The target is a ThsB TIR-like domain-containing protein from Methanobacteriales, possibly a single domain of it, and is named for the Thoeris antiphage system. The site comprises a helical face, an adjacent strand and flanking loops. The binder is a 121-residue nanobody, numbered sequentially along its chain. All structures and binding outcomes below are computer predictions, not measurements.

Target sequence: MFQEDEIIYHLFISHNGEGDEEYLTFIQRLIEARNFEWEDHGIPGKNSSEDLRKQIEPAEVVIILAGLYARHHDLIQEQVNIALKLGKPMVLIRPYGMEEVPEELEKISSGVVGWNRVCIVERIQESLEEE

Starting binder: EVQLVESGGGTVQPGGSLRLSCEVSGTTLPIFRMGWDRQAPGKQRELVATIFRNGVTLYADSVKGRFAISRDKDKNTVYLEMNNLKPEDTAVYYCDVLLGTETPITRRDSWGQGTQVTVSS

A model of the two together, with the target as the first chain:
Amino acid sequence: MFQEDEIIYHLFISHNGEGDEEYLTFIQRLIEARNFEWEDHGIPGKNSSEDLRKQIEPAEVVIILAGLYARHHDLIQEQVNIALKLGKPMVLIRPYGMEEVPEELEKISSGVVGWNRVCIVERIQESLEEE
Amino acid sequence: EVQLVESGGGTVQPGGSLRLSCEVSGTTLPIFRMGWDRQAPGKQRELVATIFRNGVTLYADSVKGRFAISRDKDKNTVYLEMNNLKPEDTAVYYCDVLLGTETPITRRDSWGQGTQVTVSS
Repeated sequence: MFQEDEIIYHLFISHNGEGDEEYLTFIQRLIEARNFEWEDHGIPGKNSSEDLRKQIEPAEVVIILAGLYARHHDLIQEQVNIALKLGKPMVLIRPYGMEEVPEELEKISSGVVGWNRVCIVERIQESLEEE
Repeated sequence: EVQLVESGGGTVQPGGSLRLSCEVSGTTLPIFRMGWDRQAPGKQRELVATIFRNGVTLYADSVKGRFAISRDKDKNTVYLEMNNLKPEDTAVYYCDVLLGTETPITRRDSWGQGTQVTVSS
């Protein structure tokens, strides 16, 4: 039977590879969210500029994990730069267990949020409404 | 097309143990993540345990130290070892998967029928 349509949020979640614990914990937070259907167009491990553009272009919201940025600056900065070029709203996720984010990321984000699943979903939804 | 078959539920006394199994079939796509949810009567469904393709595991706080998730690398089968069971663990337990590597990682809308776990005296 065809399932009734829900809004599906097309995301790109910043990644370094499929084994980063911060990335996997974030995926788990999204799985825990109710009434929030999503697709992550990120493909961990596909890191060429062309691969990243193909991943970010279909996304409606780009999620930047500030902890990944701190640990893998150049790769995540490239993801940020592509998102900026493509005009994607960016939601910045505070490093797990920390309160501060890099000032350069905060300036270009549409918002900073912690690891609460309700707040994450709300910030994503709000970023689409602002655009 | 994707089929999930849960088994291993039952009735046990508090402090008892059960082992749940879930076999995934009907797909050739890599399984990025396998996991277990549960739903008690009148409550919302909650995530219990997750295992990712790379072997990383995550657990709900309420089950840490008592439950262990694992998978059989040669089969598309995930297990949940449940020890020191408590009445509040009573629920229907569901298996679920995320598929994808070269495609978007998507939540699969195919859920198993669940397996009942009842912890009572």

Initially, the binder's CDR1 and CDR2 lie near target E18, L24 and Q28, while CDR3 reaches I31 and the stretch around D40. Each variant is made from, and compared with, the best design so far, called the incumbent. Mutations are always in the binder.

## Variant 1

With N to F at position 54, T to H at 101 and T to D at 106, the binder may well bind less avidly, according to the model. Beforehand, N54 grazes target E18, G19 and L24, T101 grazes I43, and T106 rests against E39. The variant has no reliable placement. An aspartate could repel E39, but no mutation is isolated.

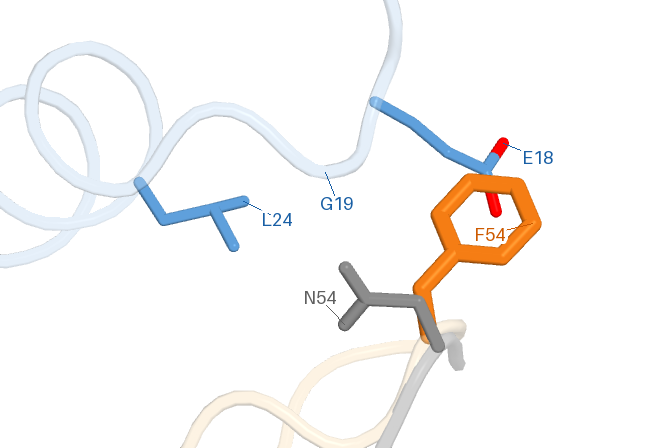
N to F at position 54, overlaid on the earlier pose near E18, G19 and L24, with the old side chain gray, the new orange and target residues blue. These views use one predicted model apiece and draw its polar contacts as dashes; the description keeps to bonds found in a majority of the models.

## Variant 2

With I to Y at position 105, the predicted hold on the target loosens. The CDR3 residue I105 forms a main-chain hydrogen bond with target D40. Tyrosine could make the same bond, yet the docking becomes uncertain, suggesting that its ring disturbs the loop's fit.

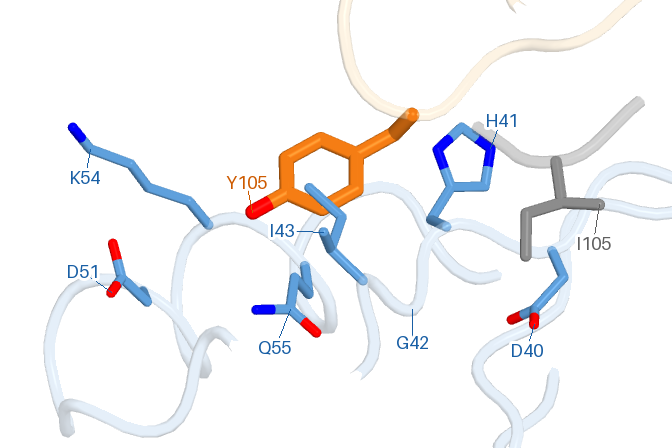
I to Y at position 105, overlaid on the earlier pose near target D40, H41, G42 and I43.

## Variant 3

Relative to the incumbent, F to W at position 32 together with Y to P at 59 lowers predicted affinity. F32, in CDR1, lies against target E18 and L24, whereas Y59 has no lasting contact. No dependable complex emerges. Either a crowded indole or a proline-strained CDR2 could be responsible.

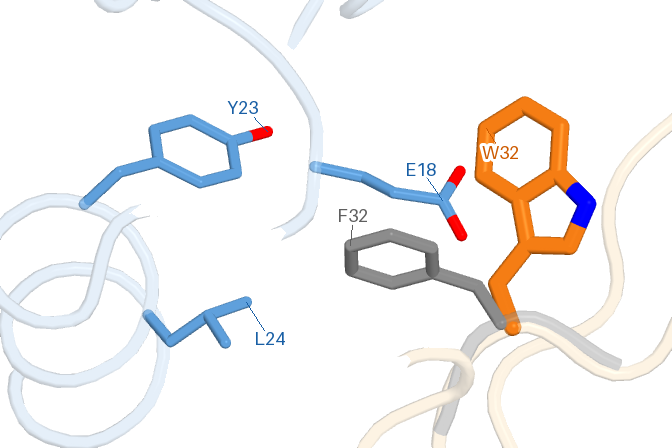
F to W at position 32, overlaid on the earlier pose near target E18, Y23 and L24.

## Variant 4

The computed effect of F to L at position 32 is unfavorable. Leucine remains hydrophobic, but the model can no longer place the binder with assurance. Hydrophobicity alone therefore seems insufficient against target E18 and L24, where the flat phenyl ring probably fits better.

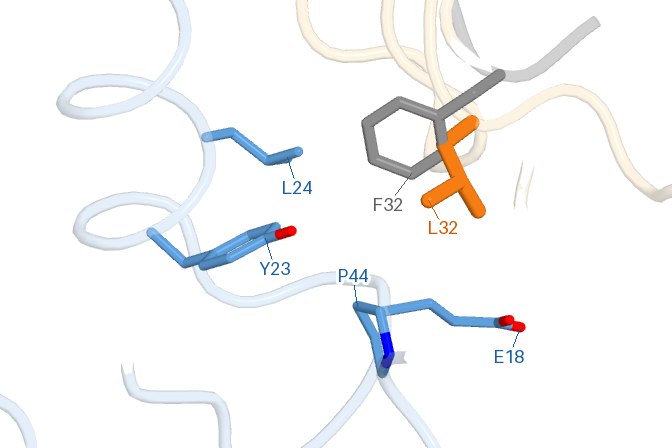
F to L at position 32, with target E18, Y23, L24 and P44.

## Variant 5

Following L to F at position 58, the target is expected to be bound far better. In CDR2, L58 contacts target Q28, and F58 reaches both Q28 and T25. Binder T50 also settles against Q28, while framework L47 loses touch with it. The broader ring plausibly covers the helix more completely. This variant becomes the incumbent.

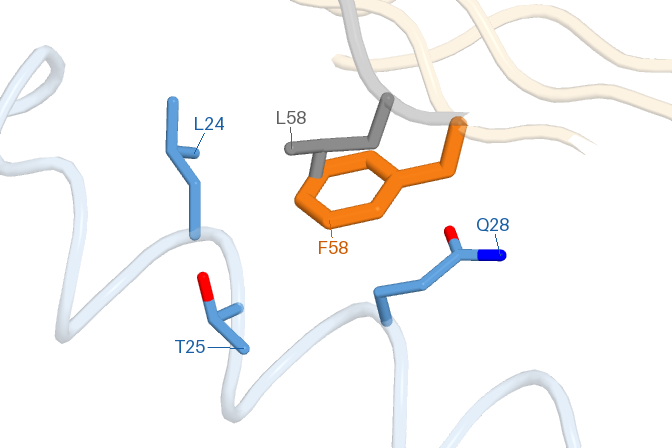
L to F at position 58, with target L24, T25 and Q28.

## Variant 6

With F to H at position 32, the binder may well bind far less avidly in the model. F32 sits against target L24 in the incumbent, but the histidine variant finds no trustworthy position. A smaller, polar ring is presumably a poor partner for leucine. Taken with variant 4, this suggests a need for both ring shape and nonpolar character.

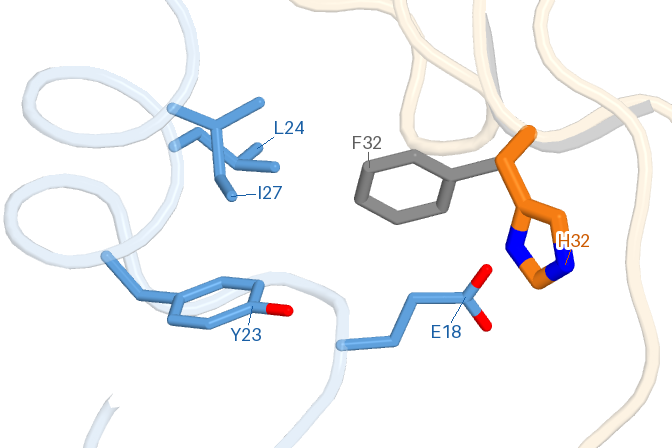
F to H at position 32, overlaid on the earlier pose near target E18, Y23, L24 and I27.

## Variant 7

With V to R at position 56 and P to G at 104, the modelled hold tightens. R56 keeps valine's contact with target L24 and adds a salt bridge to E21, a natural role for a long aliphatic stem with a charged tip. P104 lies against E39 and H41, whereas G104 only skims D40 through I43. The salt bridge is an attractive explanation, but glycine's flexibility may also contribute. Both mutations are carried forward.

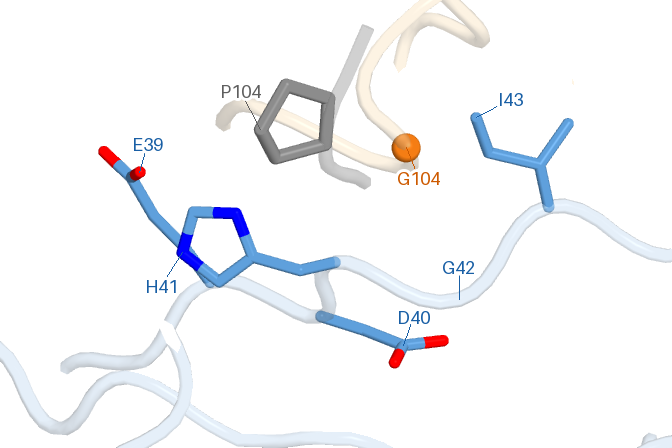
P to G at position 104, with target E39, D40, H41, G42 and I43.

## Variant 8

Combining L to D at position 98, G to N at 104 and R to Y at 108 sharply lowers predicted affinity. In the incumbent, L98 nestles against target I31 and W38, G104 makes glancing contact, and R108 makes none that persists. The variant's binding mode is unresolved. Burying a carboxylate against hydrophobic residues is a likely cost, though the other mutations may add to it.

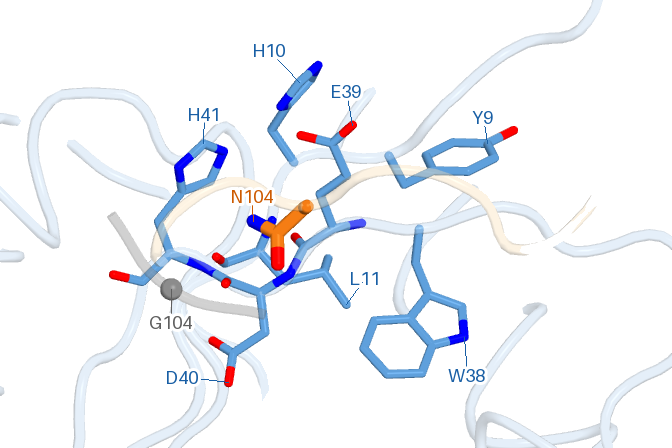
G to N at position 104, overlaid on the earlier pose near target W38, E39, D40 and H41.

## Variant 9

The computed effect of F to V at position 32 with T to N at 106 is strongly unfavorable. Valine removes the ring that meets target E18 and L24, and asparagine replaces a threonine that only brushes E39. No firm pose results. Earlier losses at position 32 make valine the likelier cause, without clearing asparagine.

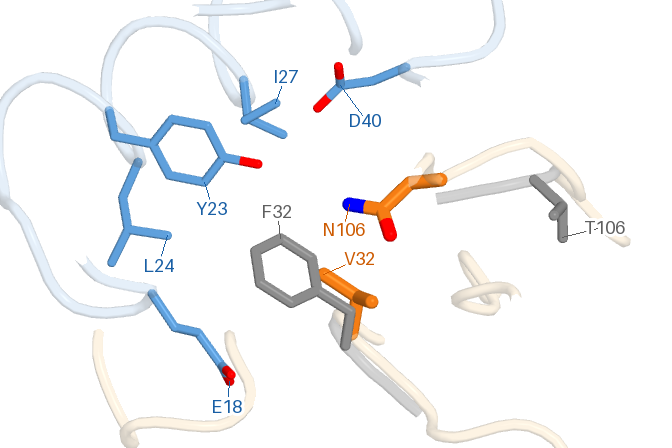
F to V at position 32 and T to N at 106, overlaid on the earlier pose near target E18, L24 and D40.

## Variant 10

Following R to I at position 33, F to W at 52 and E to F at 102, the target is expected to be bound far worse. Previously, R33 contacts target I31, F52 covers L24 and I27, and E102 grazes I43. The new complex is poorly defined. Branched or bulkier side chains may crowd the helix, although blame cannot be apportioned.

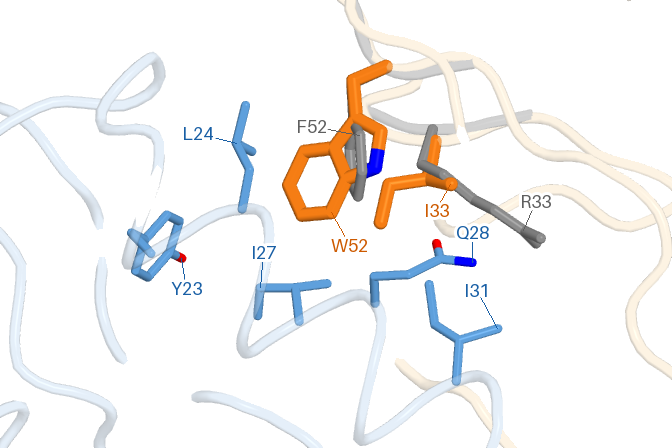
F to W at position 52 and R to I at 33, overlaid on the earlier pose near target L24, I27 and I31.

## Variant 11

With T to S at position 106, the binder may well bind about as before, the model suggests. Threonine touches target E39 lightly, and serine does the same with W38 and E39. Binder R107 gains hydrogen bonds to the backbone of I31 and W38 and leans on W38, with no net benefit. The threonine methyl appears dispensable, and the incumbent stays.

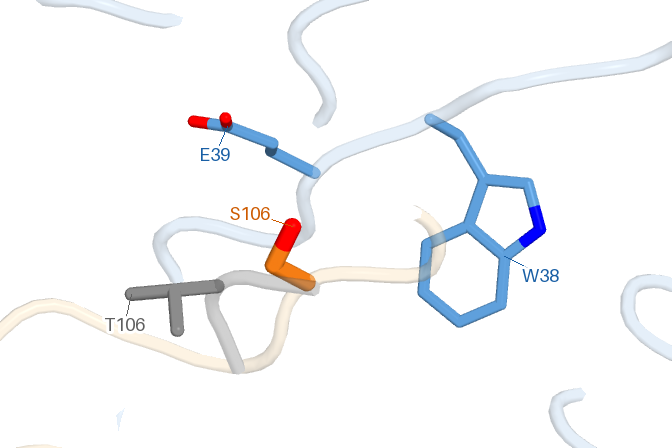
T to S at position 106, with target W38 and E39.

## Variant 12

With T to K at position 101, the predicted hold loosens greatly. T101 has only marginal contact with target I43, yet the lysine variant cannot be docked reliably. The contacts do not explain so large a loss.

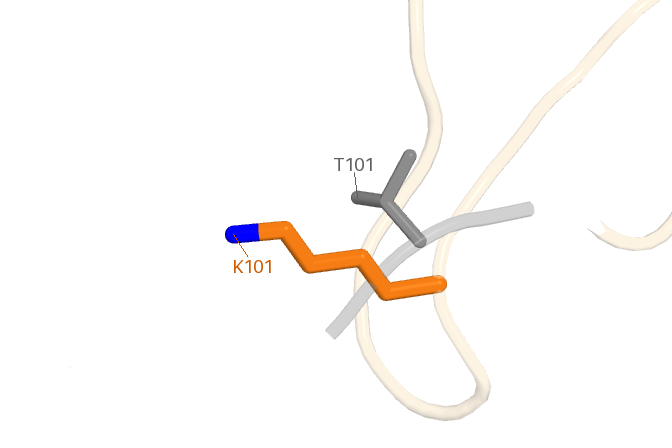
T to K at position 101, overlaid on the earlier pose, with no target residue close enough to draw.

## Variant 13

Against the incumbent, F to Y at position 58, L to A at 98 and T to R at 106 together reduce predicted affinity steeply. They add a hydroxyl to the ring over target T25 and Q28, shorten the side chain facing I31 and W38, and introduce a long cation near E39. The pose becomes doubtful. Lost hydrophobic contact at position 98 is one possible cause among these.

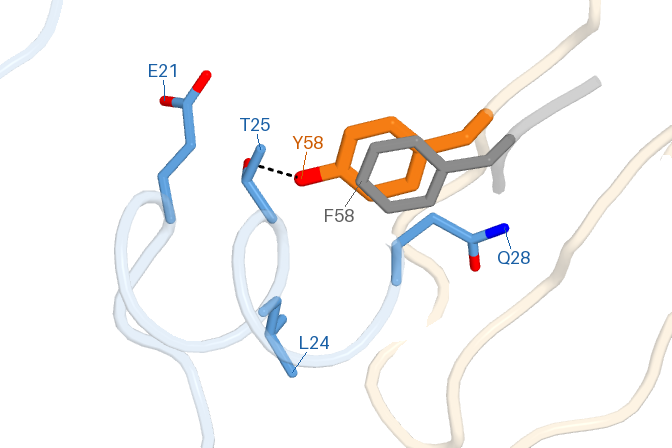
F to Y at position 58, with target E21, L24, T25 and Q28.

## Variant 14

The modelled effect of T to R at position 101 is strongly unfavorable. As with lysine, the faint contact with target I43 gives way to an uncertain placement. Long, positive side chains seem poorly tolerated here, perhaps through an effect on CDR3 conformation.

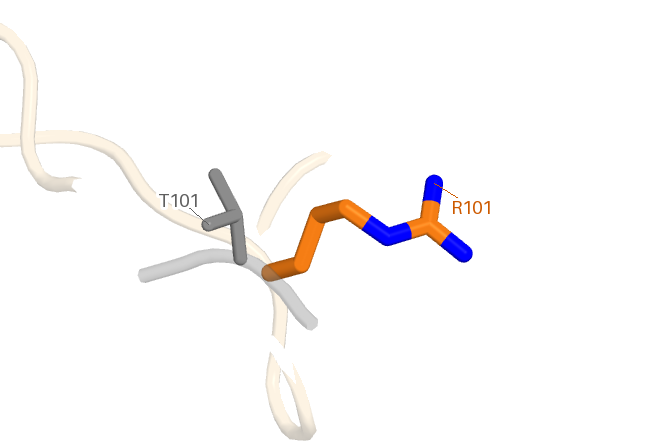
T to R at position 101, overlaid on the earlier pose, with no target residue near enough to show.

## Variant 15

Following R to M at position 33, G to L at 100 and T to S at 106, the target is expected to be bound better. M33 retains the contact with target I31 without bringing a charge to that nonpolar residue. Position 100 has no persistent contact before or after. S106 now sits against E39, and binder T103 gains a hydrogen bond to it. Since serine alone is neutral in variant 11, the gain probably requires methionine, leucine or both. All three mutations enter the incumbent.

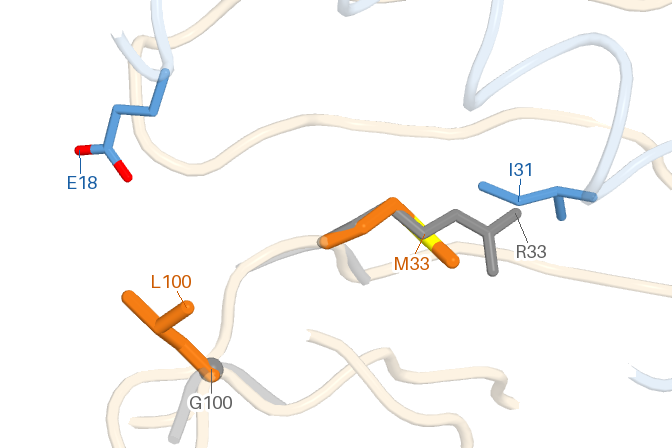
R to M at position 33 and G to L at 100, with target E18 and I31.

## Variant 16

With R to K at position 53, R to G at 56 and L to G at 98, the binder may well bind far less avidly, by this prediction. R53 pairs with target E18, R56 meets E21 and L24, and L98 contacts I31 and W38. Lysine preserves the charge, but the glycines remove whole side chains, and no credible pose remains. The losses may be cumulative.

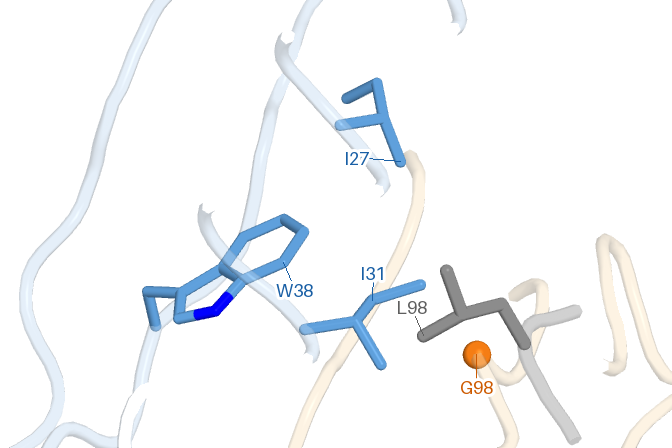
L to G at position 98, with target I27, I31 and W38.

## Variant 17

With R to Y at position 53 and R to A at 108, the computed hold is essentially unchanged. Y53 trades the salt bridge with target E18 for a hydrogen bond to the backbone of G19, and binder F32 shifts its contact from E18 to Y23. Position 108 still lacks a steady partner. The E18 salt bridge thus appears replaceable, but the incumbent is retained.

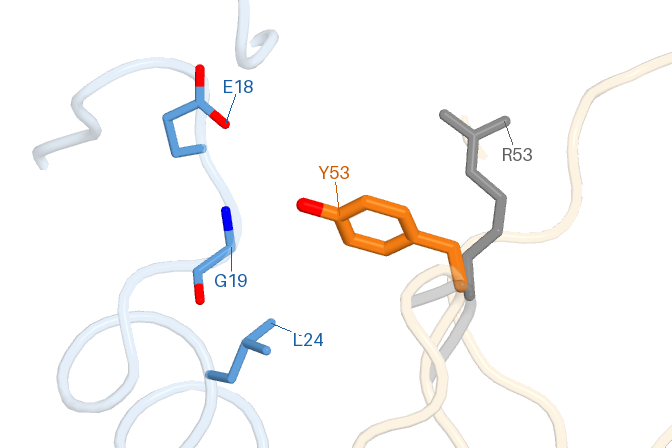
R to Y at position 53, with target E18, G19 and L24.

## Variant 18

Relative to the incumbent, F to W at position 58 with G to T at 104 greatly lowers predicted affinity. F58 spans target L24, T25 and Q28, whereas W58 lies against Q28 and E32 and hydrogen-bonds to E32. T104 presses on H41, and binder R56 gains a hydrogen bond to T25, but T103 loses its bonds to E39 and H41. The new contacts apparently fail to offset the lost ones, and either mutation could be responsible.

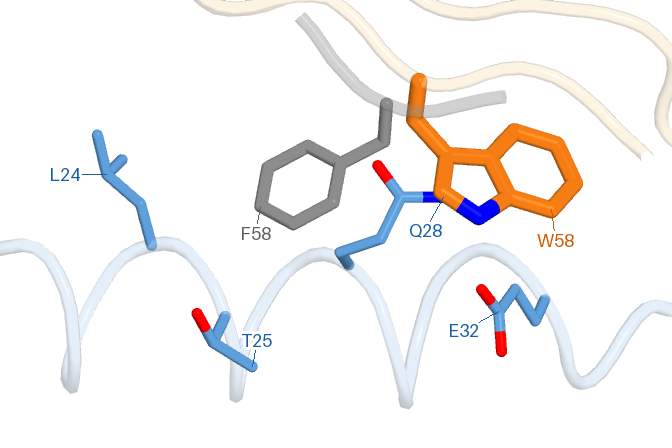
F to W at position 58, with target L24, T25, Q28 and E32.

## The final design

The best design overall is variant 15, which carries M33, R56, F58, L100, G104 and S106. It is predicted to bind far better than the starting binder, with a confidently modelled interface.

Final binder: EVQLVESGGGTVQPGGSLRLSCEVSGTTLPIFMMGWDRQAPGKQRELVATIFRNGRTFYADSVKGRFAISRDKDKNTVYLEMNNLKPEDTAVYYCDVLLLTETGISRRDSWGQGTQVTVSS

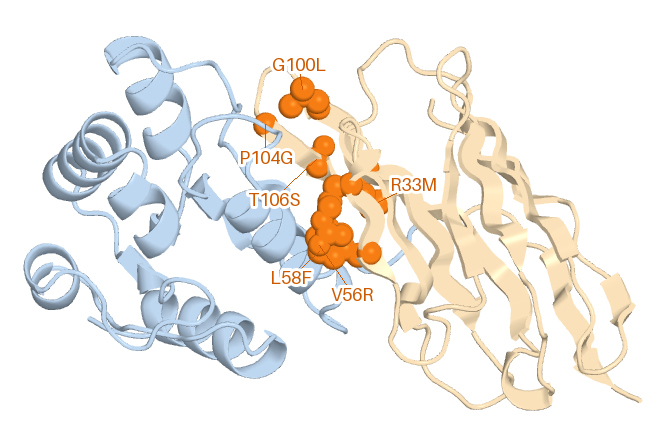
The final complex, with the target pale blue, the binder pale orange and side chains that differ from the start as orange spheres.

The predictions favor closely fitted nonpolar side chains along the target helix. Binder F32, F52 and F58 surround target L24, with F52 extending to I27 and I31, and F58 to T25 and Q28. Phenylalanine at 58 is the only gain traced to a single mutation. M33, L47 and L98 cover I31, and L98 also meets W38.

Polar contacts complete the interface. Binder R56 pairs with target E21, T50 bonds to Q28, and Q44 to R34, while position 53 appears to accept arginine or tyrosine. In CDR3, the favored arrangement has glycine at 104 and a small hydroxyl side chain at 106, with T103 bonded to target E39 and H41, and the I105 backbone to D40.

The predictions disfavor replacing F32, placing lysine or arginine at 101, and placing tyrosine at 105. On weaker evidence from combined mutations, they also argue against shrinking or charging L98 and against enlarging the phenylalanines to tryptophan.